# Residue changes in a nanobody against a Cro/Cl family regulator

The target is a Cro/Cl family transcriptional regulator from Burkholderiales: MTPQEALLKAIGIVGSQTRLAREIGNGITQAHVHYWLTQAPVVPAEHCPTIEYIVKREVRCEQLNPRVNWWVLRA

The starting nanobody, numbered sequentially along its chain: QVQLQESGGGLVQAGGSLRLSCAASGTISSTDLMGWYRQAPGKEREFVATITYSGTGIYADSVKGRFTISRDNAKNTVYLQMNSLKPEDTAVYYCAVIRNSEDDRTYWGQGTQVTVSS

Backbone model:
Amino acid sequence: MTPQEALLKAIGIVGSQTRLAREIGNGITQAHVHYWLTQAPVVPAEHCPTIEYIVKREVRCEQLNPRVNWWVLRA
Amino acid sequence: QVQLQESGGGLVQAGGSLRLSCAASGTISSTDLMGWYRQAPGKEREFVATITYSGTGIYADSVKGRFTISRDNAKNTVYLQMNSLKPEDTAVYYCAVIRNSEDDRTYWGQGTQVTVSS
Repeated sequence: MTPQEALLKAIGIVGSQTRLAREIGNGITQAHVHYWLTQAPVVPAEHCPTIEYIVKREVRCEQLNPRVNWWVLRA
Repeated sequence: QVQLQESGGGLVQAGGSLRLSCAASGTISSTDLMGWYRQAPGKEREFVATITYSGTGIYADSVKGRFTISRDNAKNTVYLQMNSLKPEDTAVYYCAVIRNSEDDRTYWGQGTQVTVSS
């Protein structure tokens, strides 16, 4: 599963890019989510834990951004 | 604007199979998702499956391995093959198109009832 496919799953679970941005909060807009989907190589690491929480762990930080060593935080 | 028409719902016994269809009118772009959601009485609408334009299916954990989403781009139609149906799959099934463009809209069908009896 690519980071884009993982983000698409998160978008599907919440229903739209706008709803995902609203759930993330902290000034994140639909335009940010759209940029992550279309232009970014991975989802920004700082938002991955919040997205995982929003989707009740059906999408994982490891899938959204494989560039971060998430297992260190999982202990 | 996208209009969606579902078909294929009905009553089926547990362990059975059903195939849902959804025809879309209007323009579906290569970045849009087509998919299925469901809502049981007294519950929130939940994600079932979506499919990318290239044909990659994305599934909720609860249906993975039992349901298969597919699409026919020439007909602007998405299908949901539901196998090994359980009573807990009983719901109204909604077709959806999720715009993944700057115009972020989600379009919904009217829904089709699926009832799985024991």

All structures and outcomes here are computed predictions, and none has been measured at the bench.

## Leu33Ile

Leu33, in the binder's CDR1, rests against target Leu8 and is changed to its isomer, isoleucine. Computed against the running best, at this point the starting design, Leu33Ile is flat for binding and is not kept. Ile33 meets the same leucine, so either branching pattern seems acceptable.

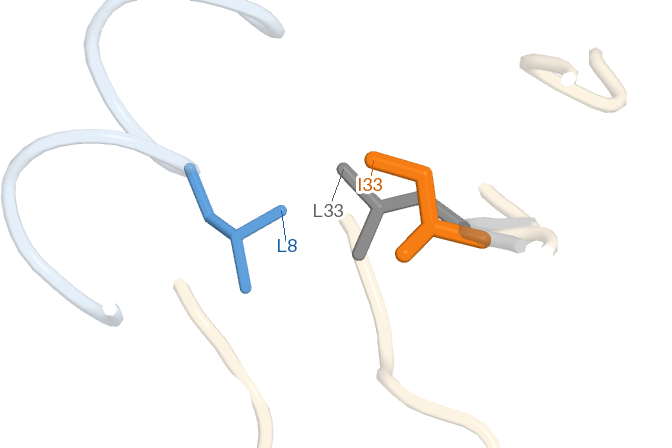
Leu33Ile beside target Leu8, with the old side chain gray, the new one orange and the target blue. The close-ups each come from a single predicted structure, whose polar contacts are dashed; only those that persist from model to model count as bonds in the text.

## Thr106Phe

Thr106, in CDR3, hydrogen-bonds to the backbone of target Gly15. Judged against the running best, Thr106Phe confers greatly diminished predicted binding and is dropped. The mutant cannot be placed reliably on the target. Losing the hydroxyl, or fitting a ring so near the target's main chain, could be responsible.

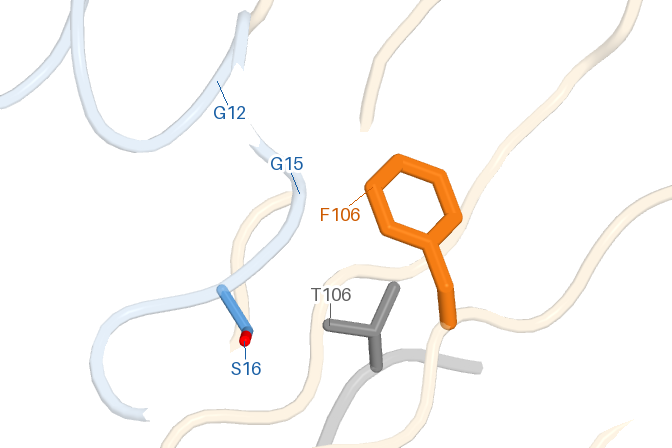
Thr106Phe with target Gly12, Gly15 and Ser16.

## Thr56Glu

Thr56, in CDR2, lies against Glu5 on a target helix. If Thr56Glu is made, predicted binding is poorer, so threonine stays. Glu56 puts a carboxylate beside that of Glu5, and the repulsion probably contributes. A new contact between binder Ile98 and target Gly15 does not make up the loss.

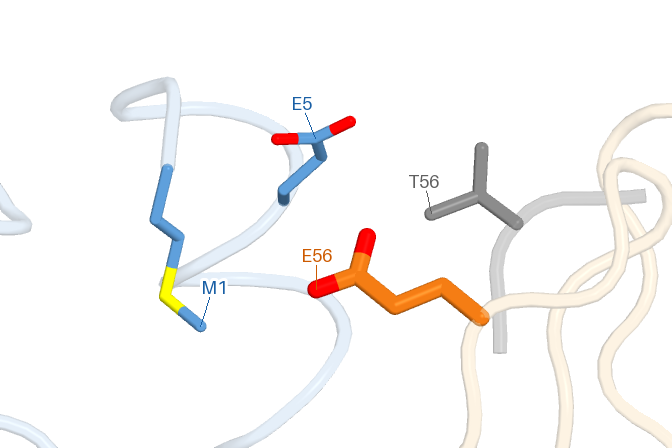
Thr56Glu with target Met1 and Glu5.

## Thr56Asn

Here a neutral amide replaces the same threonine next to target Glu5. Taken alone, the Thr56Asn mutant is expected to bind less tightly than the running best, and it is set aside. Asn56 hydrogen-bonds to Glu5, but binder Asp61 loses its backbone hydrogen bond and packing with target Glu58. Charge cannot explain both results at position 56; threonine's compact, branched shape may simply fit better.

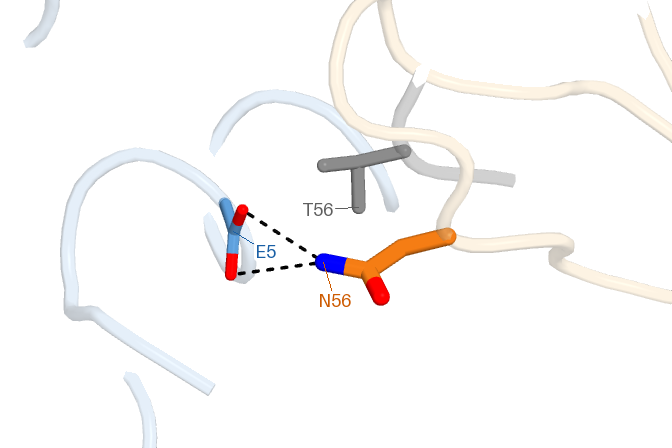
Thr56Asn with target Glu5.

## Ser101Asp

Ser101, in CDR3, only grazes target Gln30 and His34. The Ser101Asp mutant's affinity is estimated to be close to that of the running best, and serine is retained. Asp101 makes a backbone hydrogen bond to Gln30, while binder Asp104 trades its bond to the backbone of target Thr18 for packing. Binder Asp61 and Asn100 stop packing against target Glu58 and Leu37, respectively. The gains and losses appear to cancel.

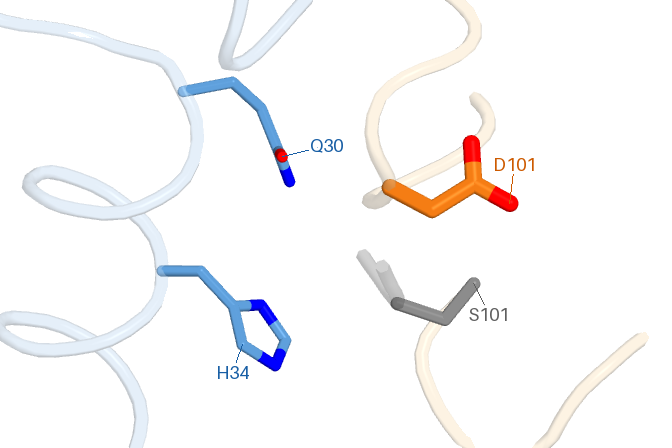
Ser101Asp with target Gln30 and His34.

## Asp104Arg

Asp104, in CDR3, hydrogen-bonds to the backbone and side chain of target Thr18 and leans on target Gln30. What Asp104Arg produces is much weaker predicted binding, and it is discarded. No trustworthy arrangement of the complex emerges. A long, positive hydrogen-bond donor presumably cannot stand in for a short, negative acceptor.

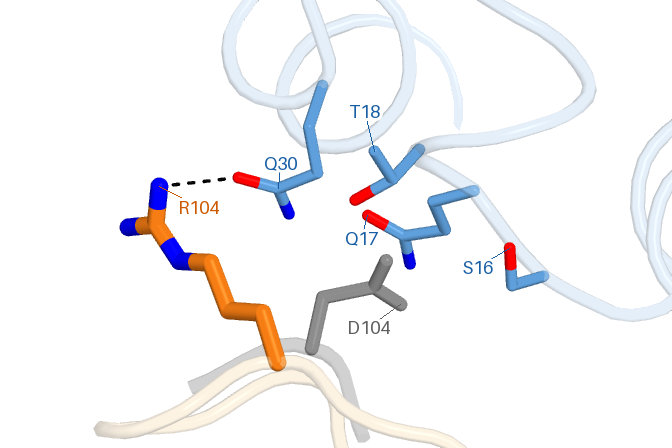
Asp104Arg with target Ser16, Gln17, Thr18 and Gln30.

## Asn100Tyr

Asn100, also in CDR3, hydrogen-bonds to target Gln17 and touches target Leu37. Computed against the running best, Asn100Tyr is positive for binding and is carried forward. Tyr100 packs against target Ile11, Gln17 and Leu37, and makes a backbone hydrogen bond to target His34. The ring probably covers a largely nonpolar patch that asparagine is too small to fill.

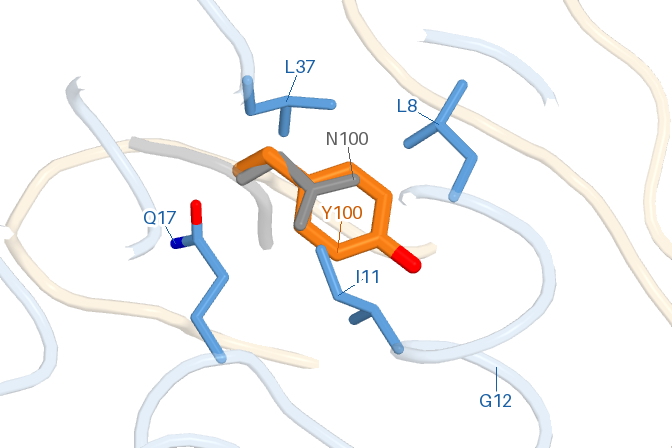
Asn100Tyr with target Leu8, Ile11, Gly12, Gln17 and Leu37.

## Arg105Tyr

Arg105 sits in CDR3 without any persistent contact with the target. Judged against the running best, Arg105Tyr confers improved predicted binding, and it joins Tyr100. Tyr105 makes no lasting contact either, but binder Glu102 gains a backbone hydrogen bond to target Gln30, and binder Asp104 settles against target Ser16. The effect may be indirect, through the shape of the loop.

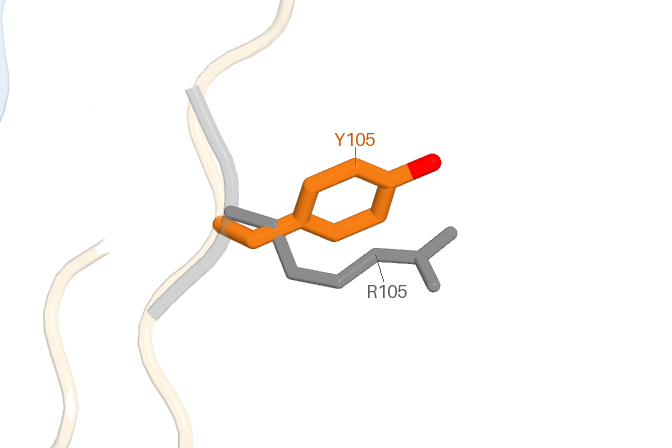
Arg105Tyr, with no target residue near enough to draw.

## Tyr100Gly

Binder Tyr100 now lies against target Leu8, Ile11, Gln17 and Leu37. If Tyr100Gly is made, binding is expected to be far poorer, so tyrosine remains. Gly100 offers only a backbone hydrogen bond to target His34. Binder Glu102 lets go of target Gln30, and binder Asp104 loses contacts with target Ser16 and Gln17. The ring therefore seems both to cover the patch and to steady the loop.

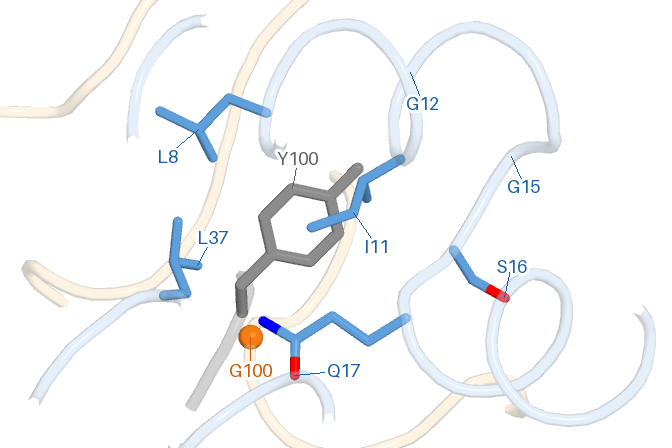
Tyr100Gly with target residues including Leu8, Ile11, Gln17 and Leu37.

## Thr106Ser

In the running best, binder Thr106 only brushes target Gly15. Taken alone, the Thr106Ser mutant is predicted to bind far less tightly, and it is not adopted. Ser106 brushes Gly15 too, so the local contact does not explain the drop. Elsewhere, binder Ser101 and Glu102 lose backbone hydrogen bonds to target Gln30, and binder Asp104 loses its bond to target Gln17. Since phenylalanine also fares badly, threonine's small, branched shape may help position CDR3.

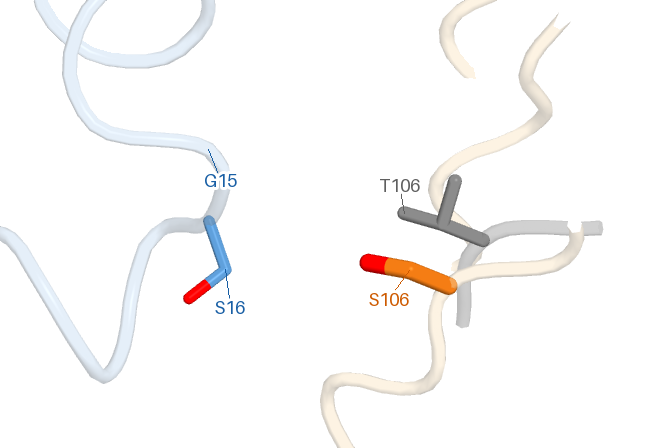
Thr106Ser with target Gly15 and Ser16.

## Ile58Phe

Ile58, in CDR2, sits on target Leu8 and Lys9. The Ile58Phe mutant's affinity is estimated to be higher, and it becomes the running best. Phe58 keeps both contacts and reaches target Met1 and Glu5, probably gaining by covering more of the helix face.

The surroundings adjust too. Binder Leu33 meets target Leu8, while binder Ile98 and Thr106 engage target Gly15. Binder Asp61 gives up its salt bridge to target Lys9, and binder Thr56 and Asp104 come away from target Glu5 and Ser16, respectively.

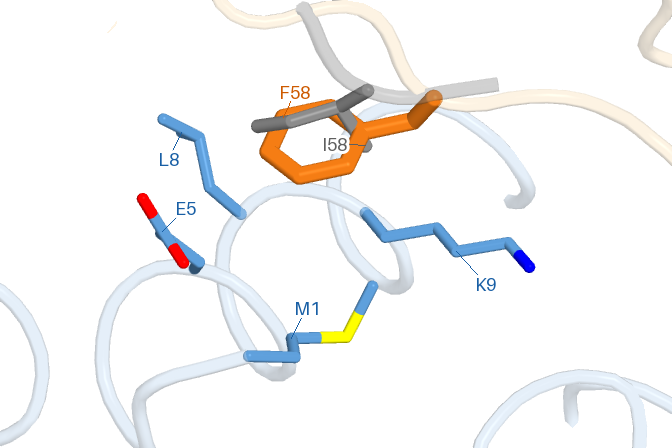
Ile58Phe with target Met1, Glu5, Leu8 and Lys9.

## Tyr59Ser

Tyr59, next along CDR2, makes a backbone hydrogen bond to target Lys9. What Tyr59Ser produces is weaker modelled binding, so it is left behind. Ser59 only skims target Lys9 and Glu58, and binder Glu102 loses its bond to target Gln30. Although Tyr59 bonds through its main chain, its ring may hold that stretch in place.

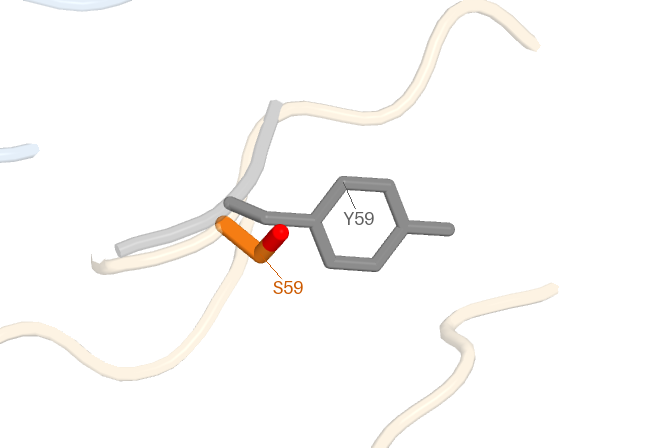
Tyr59Ser, with no target residue close enough to be shown.

## Thr50Arg

Thr50, in CDR2, has only a marginal contact with target Gly12. Computed against the running best, Thr50Arg is strongly negative for binding and is rejected. Arg50 hydrogen-bonds to the backbone of target Gly12 and Ile13 and touches target Gly15, but the nanobody now docks differently. Arginine probably does not fit the original arrangement, and its new bonds do not compensate.

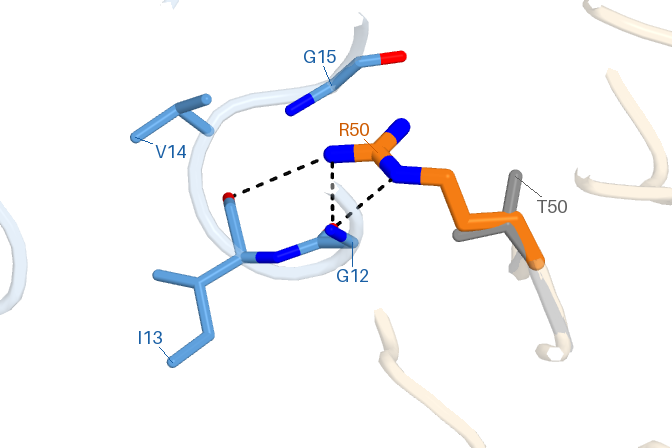
Thr50Arg with target Gly12, Ile13, Val14 and Gly15, the old binder superposed on the new pose.

## Glu102Arg

Glu102, in CDR3, reaches target Gln30 through a backbone hydrogen bond. Judged against the running best, Glu102Arg confers essentially no change in predicted binding, and glutamate stays. Arg102 makes the same bond, which suggests that side-chain charge matters little here.

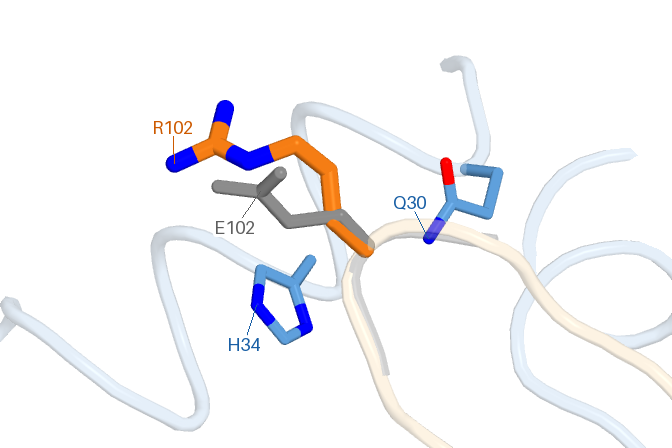
Glu102Arg with target Gln30 and His34.

## Asp104Asn

Binder Asp104 now hydrogen-bonds to the backbones and side chains of target Gln17 and Thr18, and packs against Gln17. If Asp104Asn is made, binding is expected to be poorer, so aspartate is kept. Asn104 retains the side-chain bonds and touches target Gln30, but loses the bonds to the target backbone. Binder Ser101 and Glu102 also lose theirs to target Gln17 and Gln30. A carboxylate probably suits the backbone NH groups at the start of this helix better than a neutral amide does.

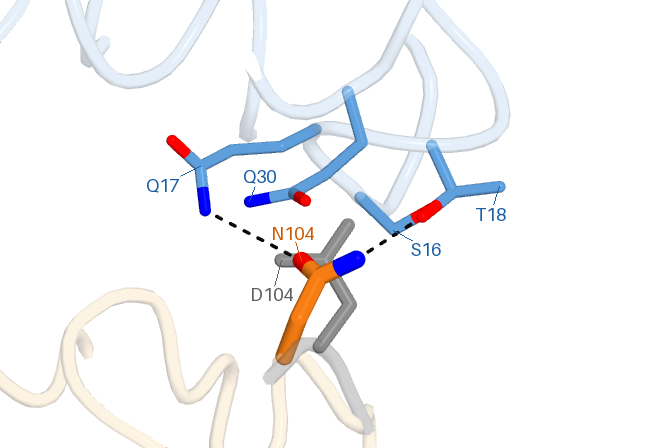
Asp104Asn with target Ser16, Gln17, Thr18 and Gln30.

## Asp104Gly

This change removes the binder side chain that bonds to target Gln17 and Thr18. Taken alone, the Asp104Gly mutant is predicted to bind far less tightly than the running best, and it is not kept. Gly104 scarcely meets the target. Binder Tyr100 shifts from target Leu8 and Gln17 toward His34 and Thr38, and binder Ser101 loses its bond to Gln17. Together with the arginine and asparagine results, this suggests that aspartate anchors the loop through both shape and charge.

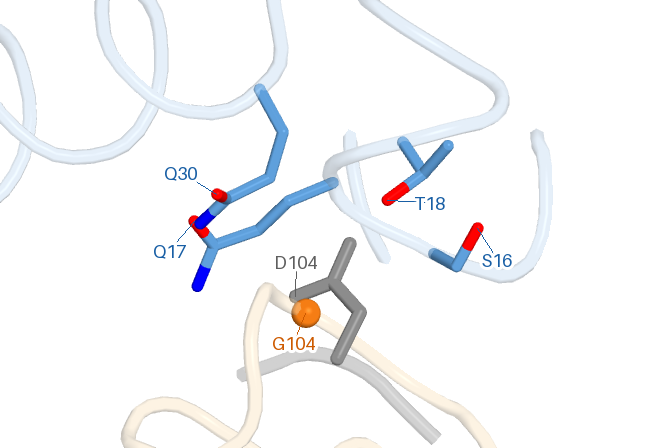
Asp104Gly with target Ser16, Gln17, Thr18 and Gln30.

## Ile58Phe + Asn100Tyr + Arg105Tyr

The best design overall carries these changes and is predicted to bind far better than the start, with a confidently modelled interface.

Its sequence: QVQLQESGGGLVQAGGSLRLSCAASGTISSTDLMGWYRQAPGKEREFVATITYSGTGFYADSVKGRFTISRDNAKNTVYLQMNSLKPEDTAVYYCAVIRYSEDDYTYWGQGTQVTVSS

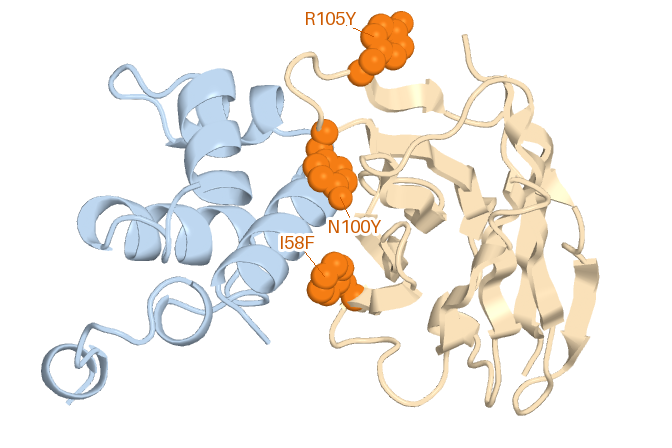
The whole complex, with the target pale blue, the binder pale orange and Ile58Phe + Asn100Tyr + Arg105Tyr as orange spheres.

## What the target wants from a binder

The predictions favor aromatic rings on the target's helical surface: binder Phe58 over target Met1, Glu5, Leu8 and Lys9, and binder Tyr100 among target Leu8, Gln17 and Leu37. They also favor a short carboxylate at binder position 104, facing target Gln17 and Thr18. Framework Tyr37 and Phe47 cover the region of target Gly12, though neither is varied here.

Among the binder's supporting positions, the models prefer tyrosine at 59 and 105 and threonine at 56 and 106, while the changes tried at 33, 101 and 102 make little difference. They argue against stripping the side chain from 100 or 104, neutralizing or reversing the charge at 104, placing an acid beside target Glu5, and adding bulk at 50 or 106, next to the target's glycines.